# Side-chain edits in a minibinder against a MIP18 family-like protein

The target was a MIP18 family-like domain-containing protein from the TACK group of archaea, and the sequence used may represent one domain of it.

Target sequence: MKNVEERVLAALKKVLDPELGVNVVDLGLLRGIEISEGPIIKIKMTLTTPGCPMGFFILGMAKKKVEEEVKEAKEVSVKLVLDPPWTPLDLTEEGRRILKERLNYDPVELYLKRYGPKKEG

Starting binder sequence: PSRAALLRRLRRLERRMVELSYEYVRDLMDLARRGGSEEEGERIFAKAERRMFKVWKRFFETKLELAEQ

Folding the sequences together gives this model.
Amino acid sequence: MKNVEERVLAALKKVLDPELGVNVVDLGLLRGIEISEGPIIKIKMTLTTPGCPMGFFILGMAKKKVEEEVKEAKEVSVKLVLDPPWTPLDLTEEGRRILKERLNYDPVELYLKRYGPKKEG
Amino acid sequence: PSRAALLRRLRRLERRMVELSYEYVRDLMDLARRGGSEEEGERIFAKAERRMFKVWKRFFETKLELAEQ
């Protein structure tokens, strides 16, 4: 028997981001899950591209999928959180593997090269 | 390219992602109206995702180039 949080996570793993083709959990978009009496489920998510209207569509897809998979939920809401902004460091190992294969370079390594500590300095 | 040129490119790429998003939603609505299959929906998603990923990749790389300046 899976608890509510585990079922929410399993549902979110079925939600694919149509821009990158990676589920929202492995893409590192999840910022928090709060479950209270009811159950009332509040989810905080970020986006890889905050200026793109597809982001709000993804939030709706996440809400719908959780509602479908956790039918006892009294309320499900998904809130956008843009701080801190998404970076490739948010990727899970699986998300990193998938994107590295598609890009033909490691997005984490490239990000660190541009924004990480200088290795010579 | 100049900082201004990179910013213009980012705006163009964002606009392209918006356009692709509307095309995807429109294709899904058309599928729903004609009672199309799950397989058709998967093909619509795959096509949209391939097109969006190409634009997102250019957007991501352009942001990194801008950070270099």

The target site comprised a loop from L16 to G21, a stretch around T48 to F57, W86 and P88, and a largely helical region between L99 and Y115. The binder, 69 residues long, faced it with two helices. All structures and binding effects described here were computed, and none is an experimental measurement. Each step applied edits to the working design, the best variant so far. Edited positions always belong to the binder.

## Step 1: F53→A and E68→D

Introduced into the starting binder, these edits were a large setback for predicted binding, leaving no reliable model of the complex. Binder F53 had rested against target L20, R102 and L103, while binder E68 formed a salt bridge with target R114. Removing the ring or shortening the acid could each have contributed.

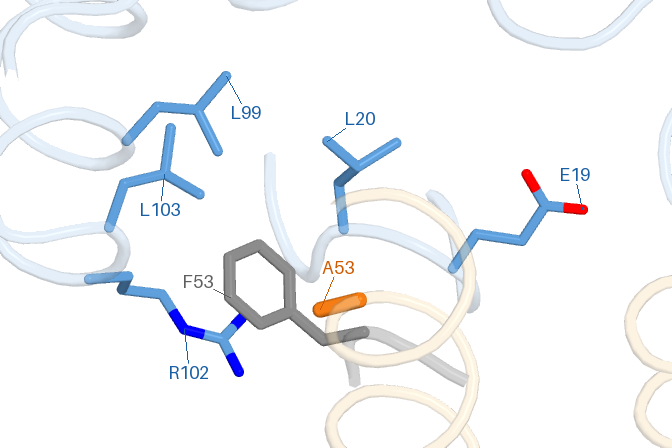
F53→A overlaid on the earlier pose near target E19, L20, R102 and L103, with the old side chain gray, the new one orange and target residues blue. Only one of the repeated predictions is pictured each time, with dashes for its possible hydrogen bonds; a bond that most other predictions lack is treated as absent in the text.

## Step 2: M17→R, F45→I, F60→G and E68→N

In this variant, modelled recognition was far poorer than in the working design, and its placement was uncertain. The replaced residues had met target T49, L16/P18, P88/P107 and R114, respectively. Losing two aromatic rings probably cost nonpolar contact, and glycine may also have destabilized the second helix.

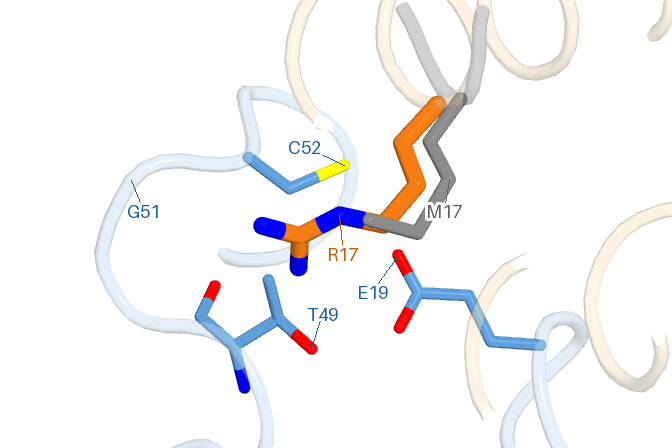
M17→R superimposed on the earlier pose, with target E19, T49, G51 and C52.

## Step 3: A48→F and E49→N

The predicted effect of this pair on binding was an improvement, and both edits entered the working design. Binder A48 had only grazed target P18, whereas phenylalanine lay against P18 and M54. Binder E49 had touched target P18, L20 and G21 and formed a salt bridge with R102. Asparagine instead hydrogen-bonded to R102 and to the backbone of target P18 and E19, plausibly because an amide can donate as well as accept.

Nearby, binder W56 gained a hydrogen bond to target T48, and binder F53 reached target L99 but lost its backbone bond to E19. Neither edit could be credited alone.

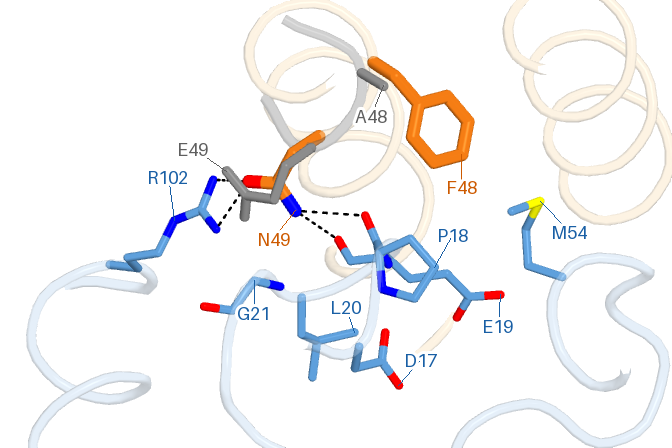
E49→N and A48→F beside target P18, E19, M54 and R102.

## Step 4: R3→K, A5→E and R50→E

These edits largely spared predicted affinity and were not adopted. Binder positions 3 and 5 made no lasting target contact, and position 50 only brushed target R102 with either charge. The hydrogen bond from binder W56 to target T48 disappeared without evident net cost.

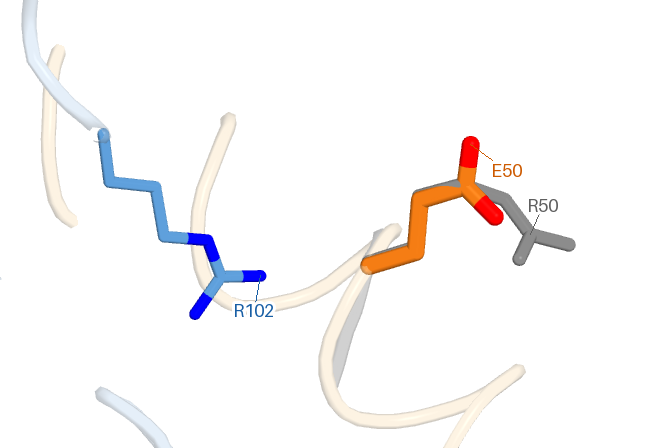
R50→E beside target R102.

## Step 5: Y24→N, K57→R, E65→L and E68→D

Relative to the working design, this set greatly weakened the modelled association, and no dependable arrangement emerged. Binder Y24 and K57 had contacted target M54 and L103, respectively, while target R114 paired with binder E68 and scarcely met binder E65. The shortened acid recurred from step 1, but losing the tyrosine ring was also a plausible cause.

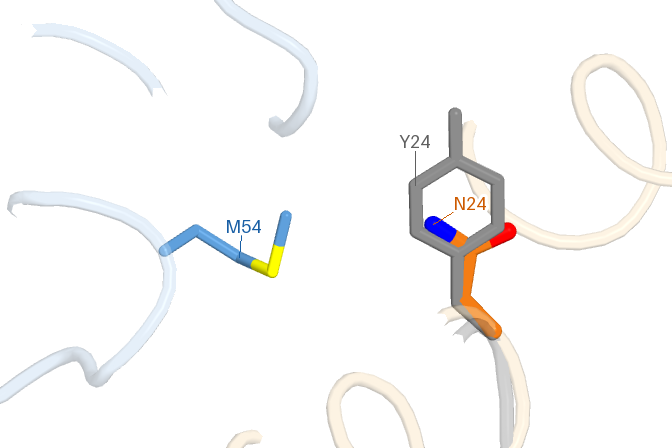
Y24→N placed on the earlier pose, with target M54.

## Step 6: V25→I, R50→D and F59→M

Introduced together, these edits were an improvement for predicted binding, and all were carried forward. Binder position 25 still lacked a steady partner, position 50 remained marginal to target R102, and methionine touched target T49 less than phenylalanine had. Binder M17 gained contact with target C52, but the contacts did not clearly explain the benefit.

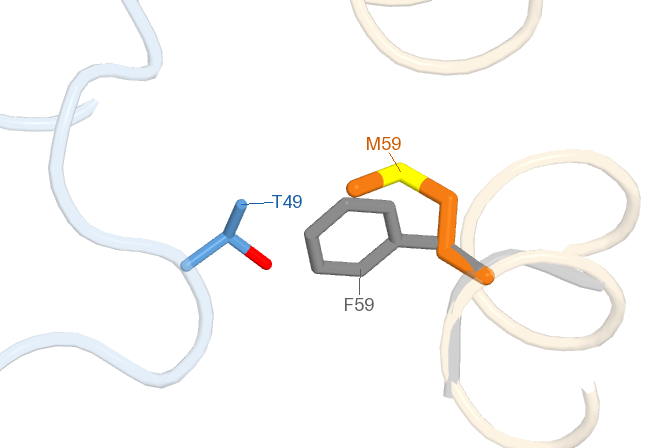
F59→M beside target T49.

## Step 7: F45→W, M52→K, F53→D and F60→Y

In this variant, computed recognition fell far below that of the working design, without a trustworthy binding mode. The three phenylalanines had covered target L16/P18, L20/L99/R102/L103 and P88/P107, and binder M52 had adjoined target E19. Aspartate among leucines was probably costly, since burying a charge strips away its water, and the larger rings may have crowded their sites.

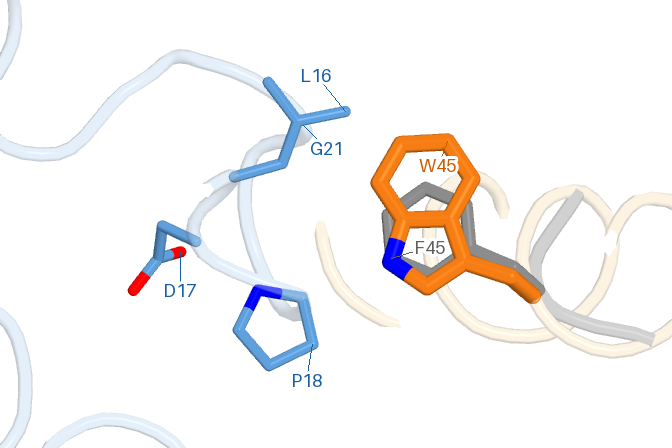
F45→W overlaid on the earlier pose, with target L16, D17, P18 and G21.

## Step 8: F60→V, E61→Q and A67→F

The effect on predicted binding, judged against the working design, was a large reduction, and the binder could not be placed confidently. Its F60 had lain against target P88 and P107, its E61 had hydrogen-bonded to target Y105, and its A67 had met target Y115. Valine may have underfilled the proline patch, or phenylalanine overfilled the space of alanine.

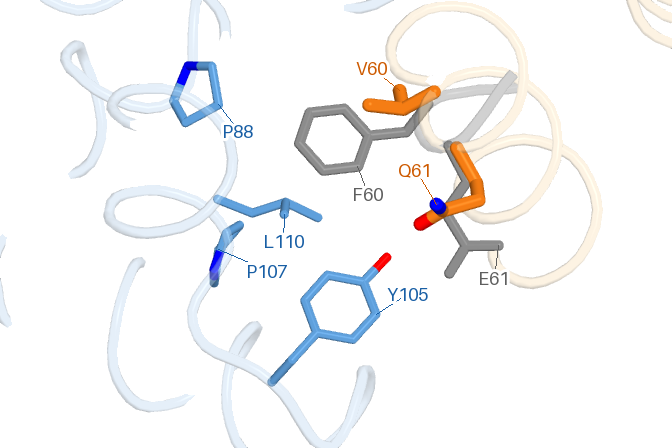
F60→V and E61→Q on the earlier pose, with target P88, Y105, P107 and L110.

## Step 9: A5→E, D30→E, F48→A and M52→L

These edits boosted predicted affinity, and the variant became the working design. Binder L52 reached target P18 as well as E19, the partner of the former methionine. Returning binder position 48 to alanine gave up its contacts with target P18 and M54, while binder positions 5 and 30 remained without steady partners.

Binder Y24 and I25 gained contacts with target P18 and F57, respectively, and binder F53 recovered its backbone hydrogen bond to target E19 while leaving L99. Repacking around target P18 may have compensated for the missing ring, which was dispensable in this combination.

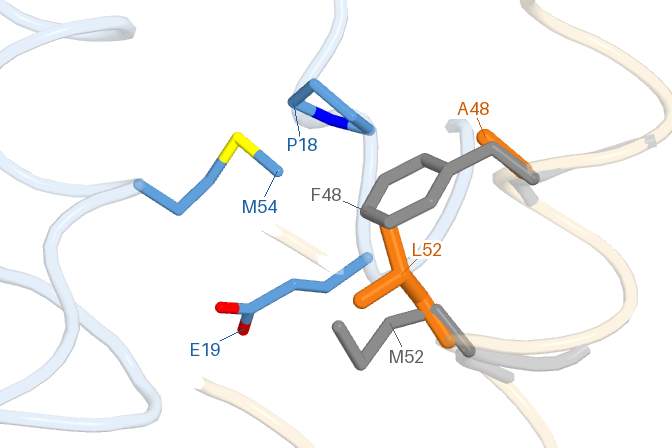
M52→L and F48→A beside target P18, E19 and M54.

## Step 10: P1→R, A4→E and T62→A

Relative to the working design, these edits did not appreciably alter the computed association and were not kept. Consistent with this, none of the positions steadily engaged the target before or after.

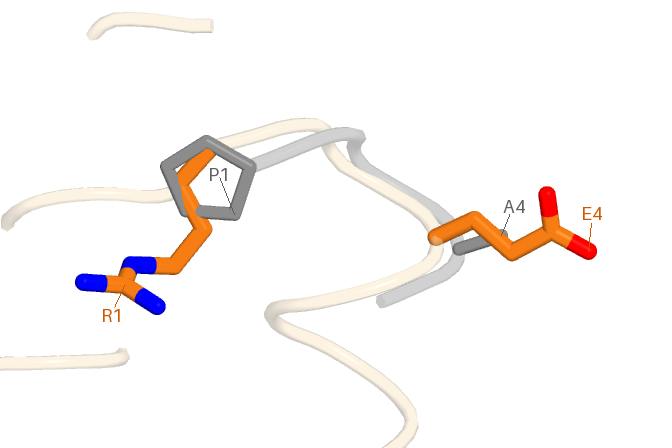
P1→R and A4→E, with no target residue near enough to be drawn.

## Step 11: M17→Y, F53→T, W56→L and K57→V

Introduced into the working design, this set was a severe setback for modelled binding and yielded no reliable complex. Binder W56 had nestled against target L20, T48 and W86 and hydrogen-bonded to T48, which a leucine side chain cannot do. The neighbouring F53 ring was also removed, probably uncovering more of target L20. Binder M17 and K57 had met target E19 and L103, so their replacement may have contributed.

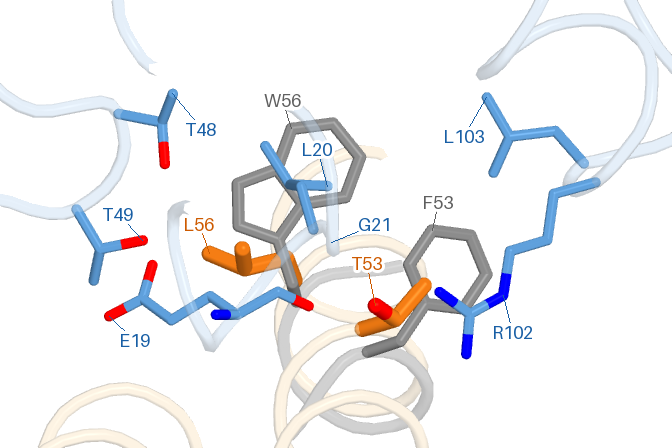
F53→T and W56→L on the earlier pose, with target E19, L20, T48, R102 and L103.

## Step 12: V18→D, E30→D, D50→E and L52→M

In this variant, predicted recognition was about equal to that of the working design, which was retained. Binder D18 touched target P53 as valine had, and binder M52 kept target P18 and E19 while adding M54. Binder positions 30 and 50 remained peripheral. The result suggested that leucine alone did not account for the gain in step 9.

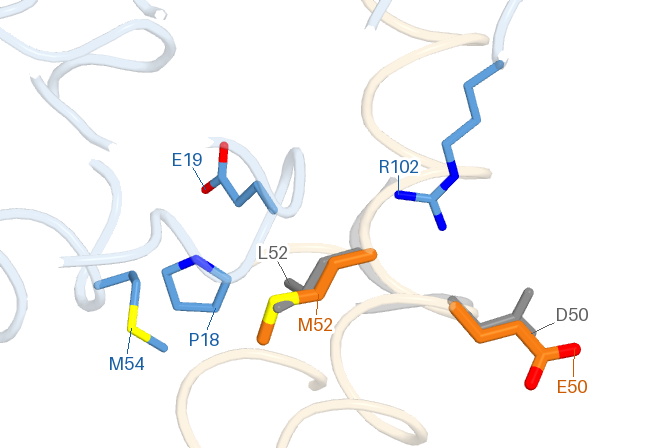
L52→M and D50→E beside target P18, E19, M54 and R102.

## Step 13: F45→I and E61→M

The effect of this pair on computed binding was a large reduction. Binder I45 lost the contacts phenylalanine had made with target L16 and P18, presumably through shorter reach. Binder M61 touched target L110, giving up the packing and hydrogen bond that glutamate had made with target Y105. Either loss could have dominated.

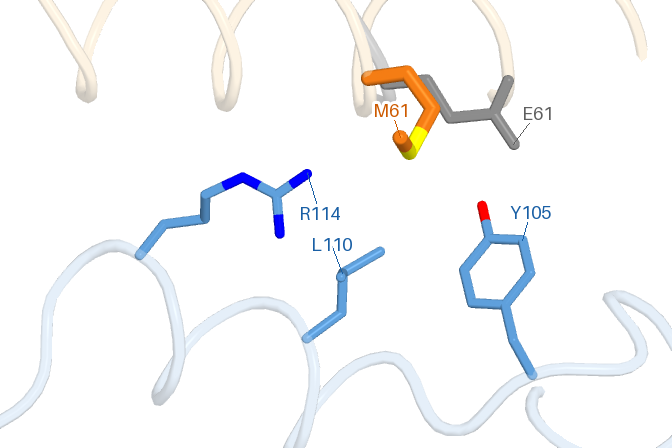
E61→M beside target Y105, L110 and R114.

## Step 14: M17→E, F45→D, F53→I and E68→T

These edits severely compromised predicted affinity, leaving the binding geometry unresolved. In the previous arrangement, binder E17 would have faced the like charge of target E19, and binder D45 the nonpolar target L16 and P18. The other edits removed the ring beside target L20 and L103 and the acid paired with target R114. All four were plausible liabilities.

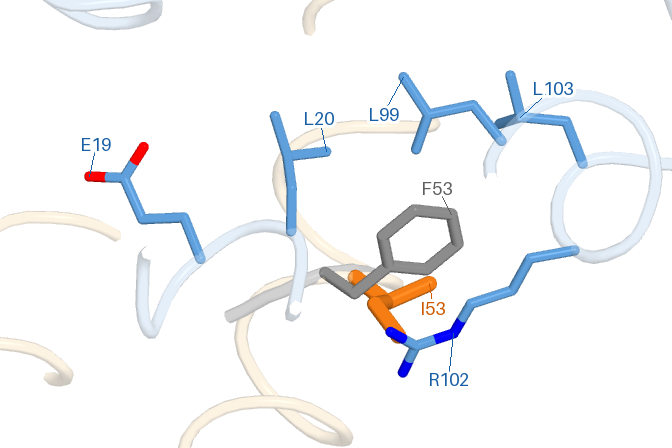
F53→I superimposed on the earlier pose, with target E19, L20, L99, R102 and L103.

## Step 15: V18→F, Y22→I, N49→I and L64→Y

Relative to the working design, this set sharply weakened the predicted association. Binder positions 18 and 22 both kept contact with target P53. Binder I49 lay against target P18, L20 and G21 without asparagine's hydrogen bonds, perhaps leaving polar groups on that loop unsatisfied. Binder Y64 retained target L110 and R114 but lost Y115, another possible cost, although binder F60 gained target L110.

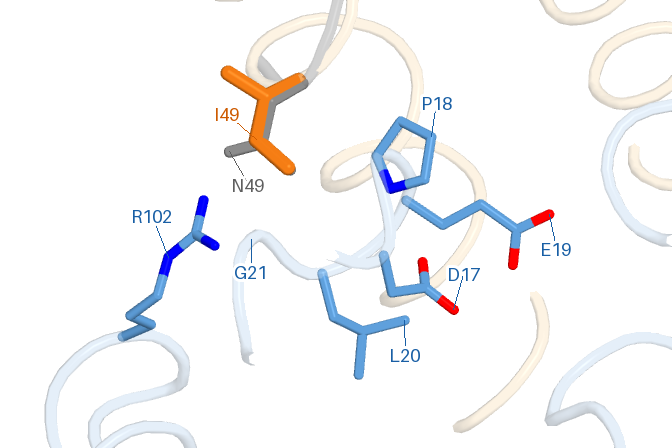
N49→I beside target D17 to G21 and R102.

## Step 16: Y24→R, F60→W and E61→D

Introduced together, these edits were a major setback for predicted binding, with no dependable placement. Binder Y24 had spanned target P18, M54 and F57, a nonpolar surface probably ill suited to arginine. Tryptophan may have been too bulky beside target P88, Y105 and P107, and aspartate too short to keep the hydrogen bond to Y105.

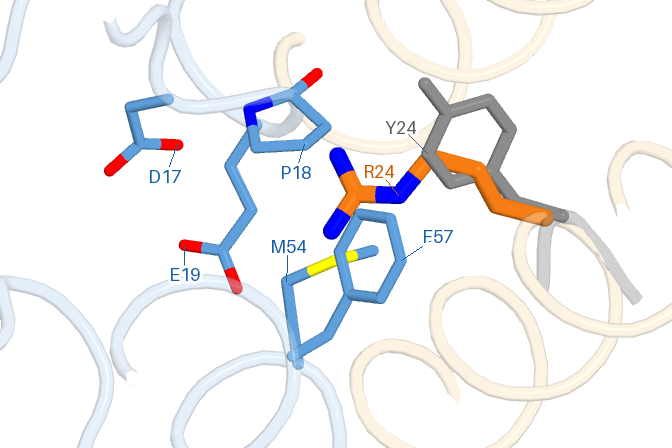
Y24→R overlaid on the earlier pose, with target P18, E19, M54 and F57.

## Step 17: L28→I, L52→F, F53→D and E61→Y

In this variant, modelled recognition was much poorer than in the working design, and its contacts could not be assigned. As in step 7, aspartate replaced the ring facing target L20 and L103, a likely penalty. The other edits reshaped side chains that had met target F57, P18/E19 and Y105, so the cause was not isolated.

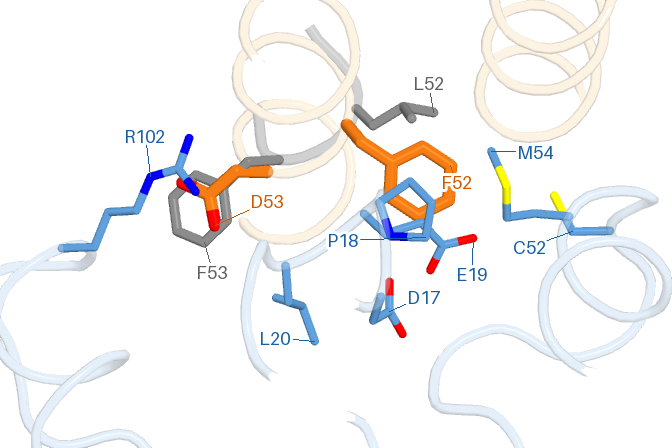
L52→F and F53→D on the earlier pose, with target P18, E19, L20, M54 and R102.

## The retained edits

The best design overall came from step 9. It carried A5→E, V25→I, D30→E, E49→N, R50→D, M52→L and F59→M, had a confidently modelled interface, and was predicted to bind far better than the start.

Best binder sequence: PSRAELLRRLRRLERRMVELSYEYIRDLMELARRGGSEEEGERIFAKANDRLFKVWKRMFETKLELAEQ

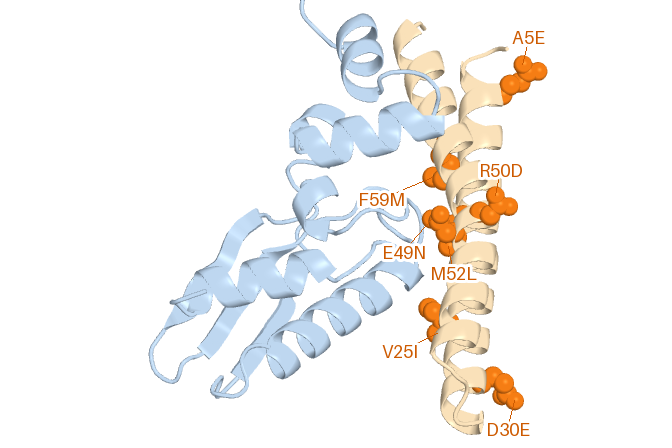
The whole final complex, with the target pale blue, the binder pale orange and side chains differing from the start as orange spheres.

## What the predictions favored

The predictions favored an aromatic face on the binder's second helix: F45 against target L16 and P18, F53 against target L20 and L103, W56 against target L20, T48 and W86, and F60 against target P88 and P107. On the first helix, binder Y24, I25 and L28 covered the nonpolar patch around target F57. Leucine or methionine suited binder position 52, and alanine sufficed at 48.

The favored polar groups were an amide at binder position 49 for the target loop backbone and R102, and glutamates at binder positions 61 and 68 for target Y105 and R114. Binder L64 and A67 supplied compact nonpolar contact with target Y115.

Because edits always came in groups, these assignments remained inferences. The binder's amino terminus and position 50 tolerated changes of charge. The changes to avoid, on these predictions, were resizing the four aromatic residues of the second helix, placing charge against nonpolar patches, and removing or shortening the polar side chains at binder positions 49, 61 and 68.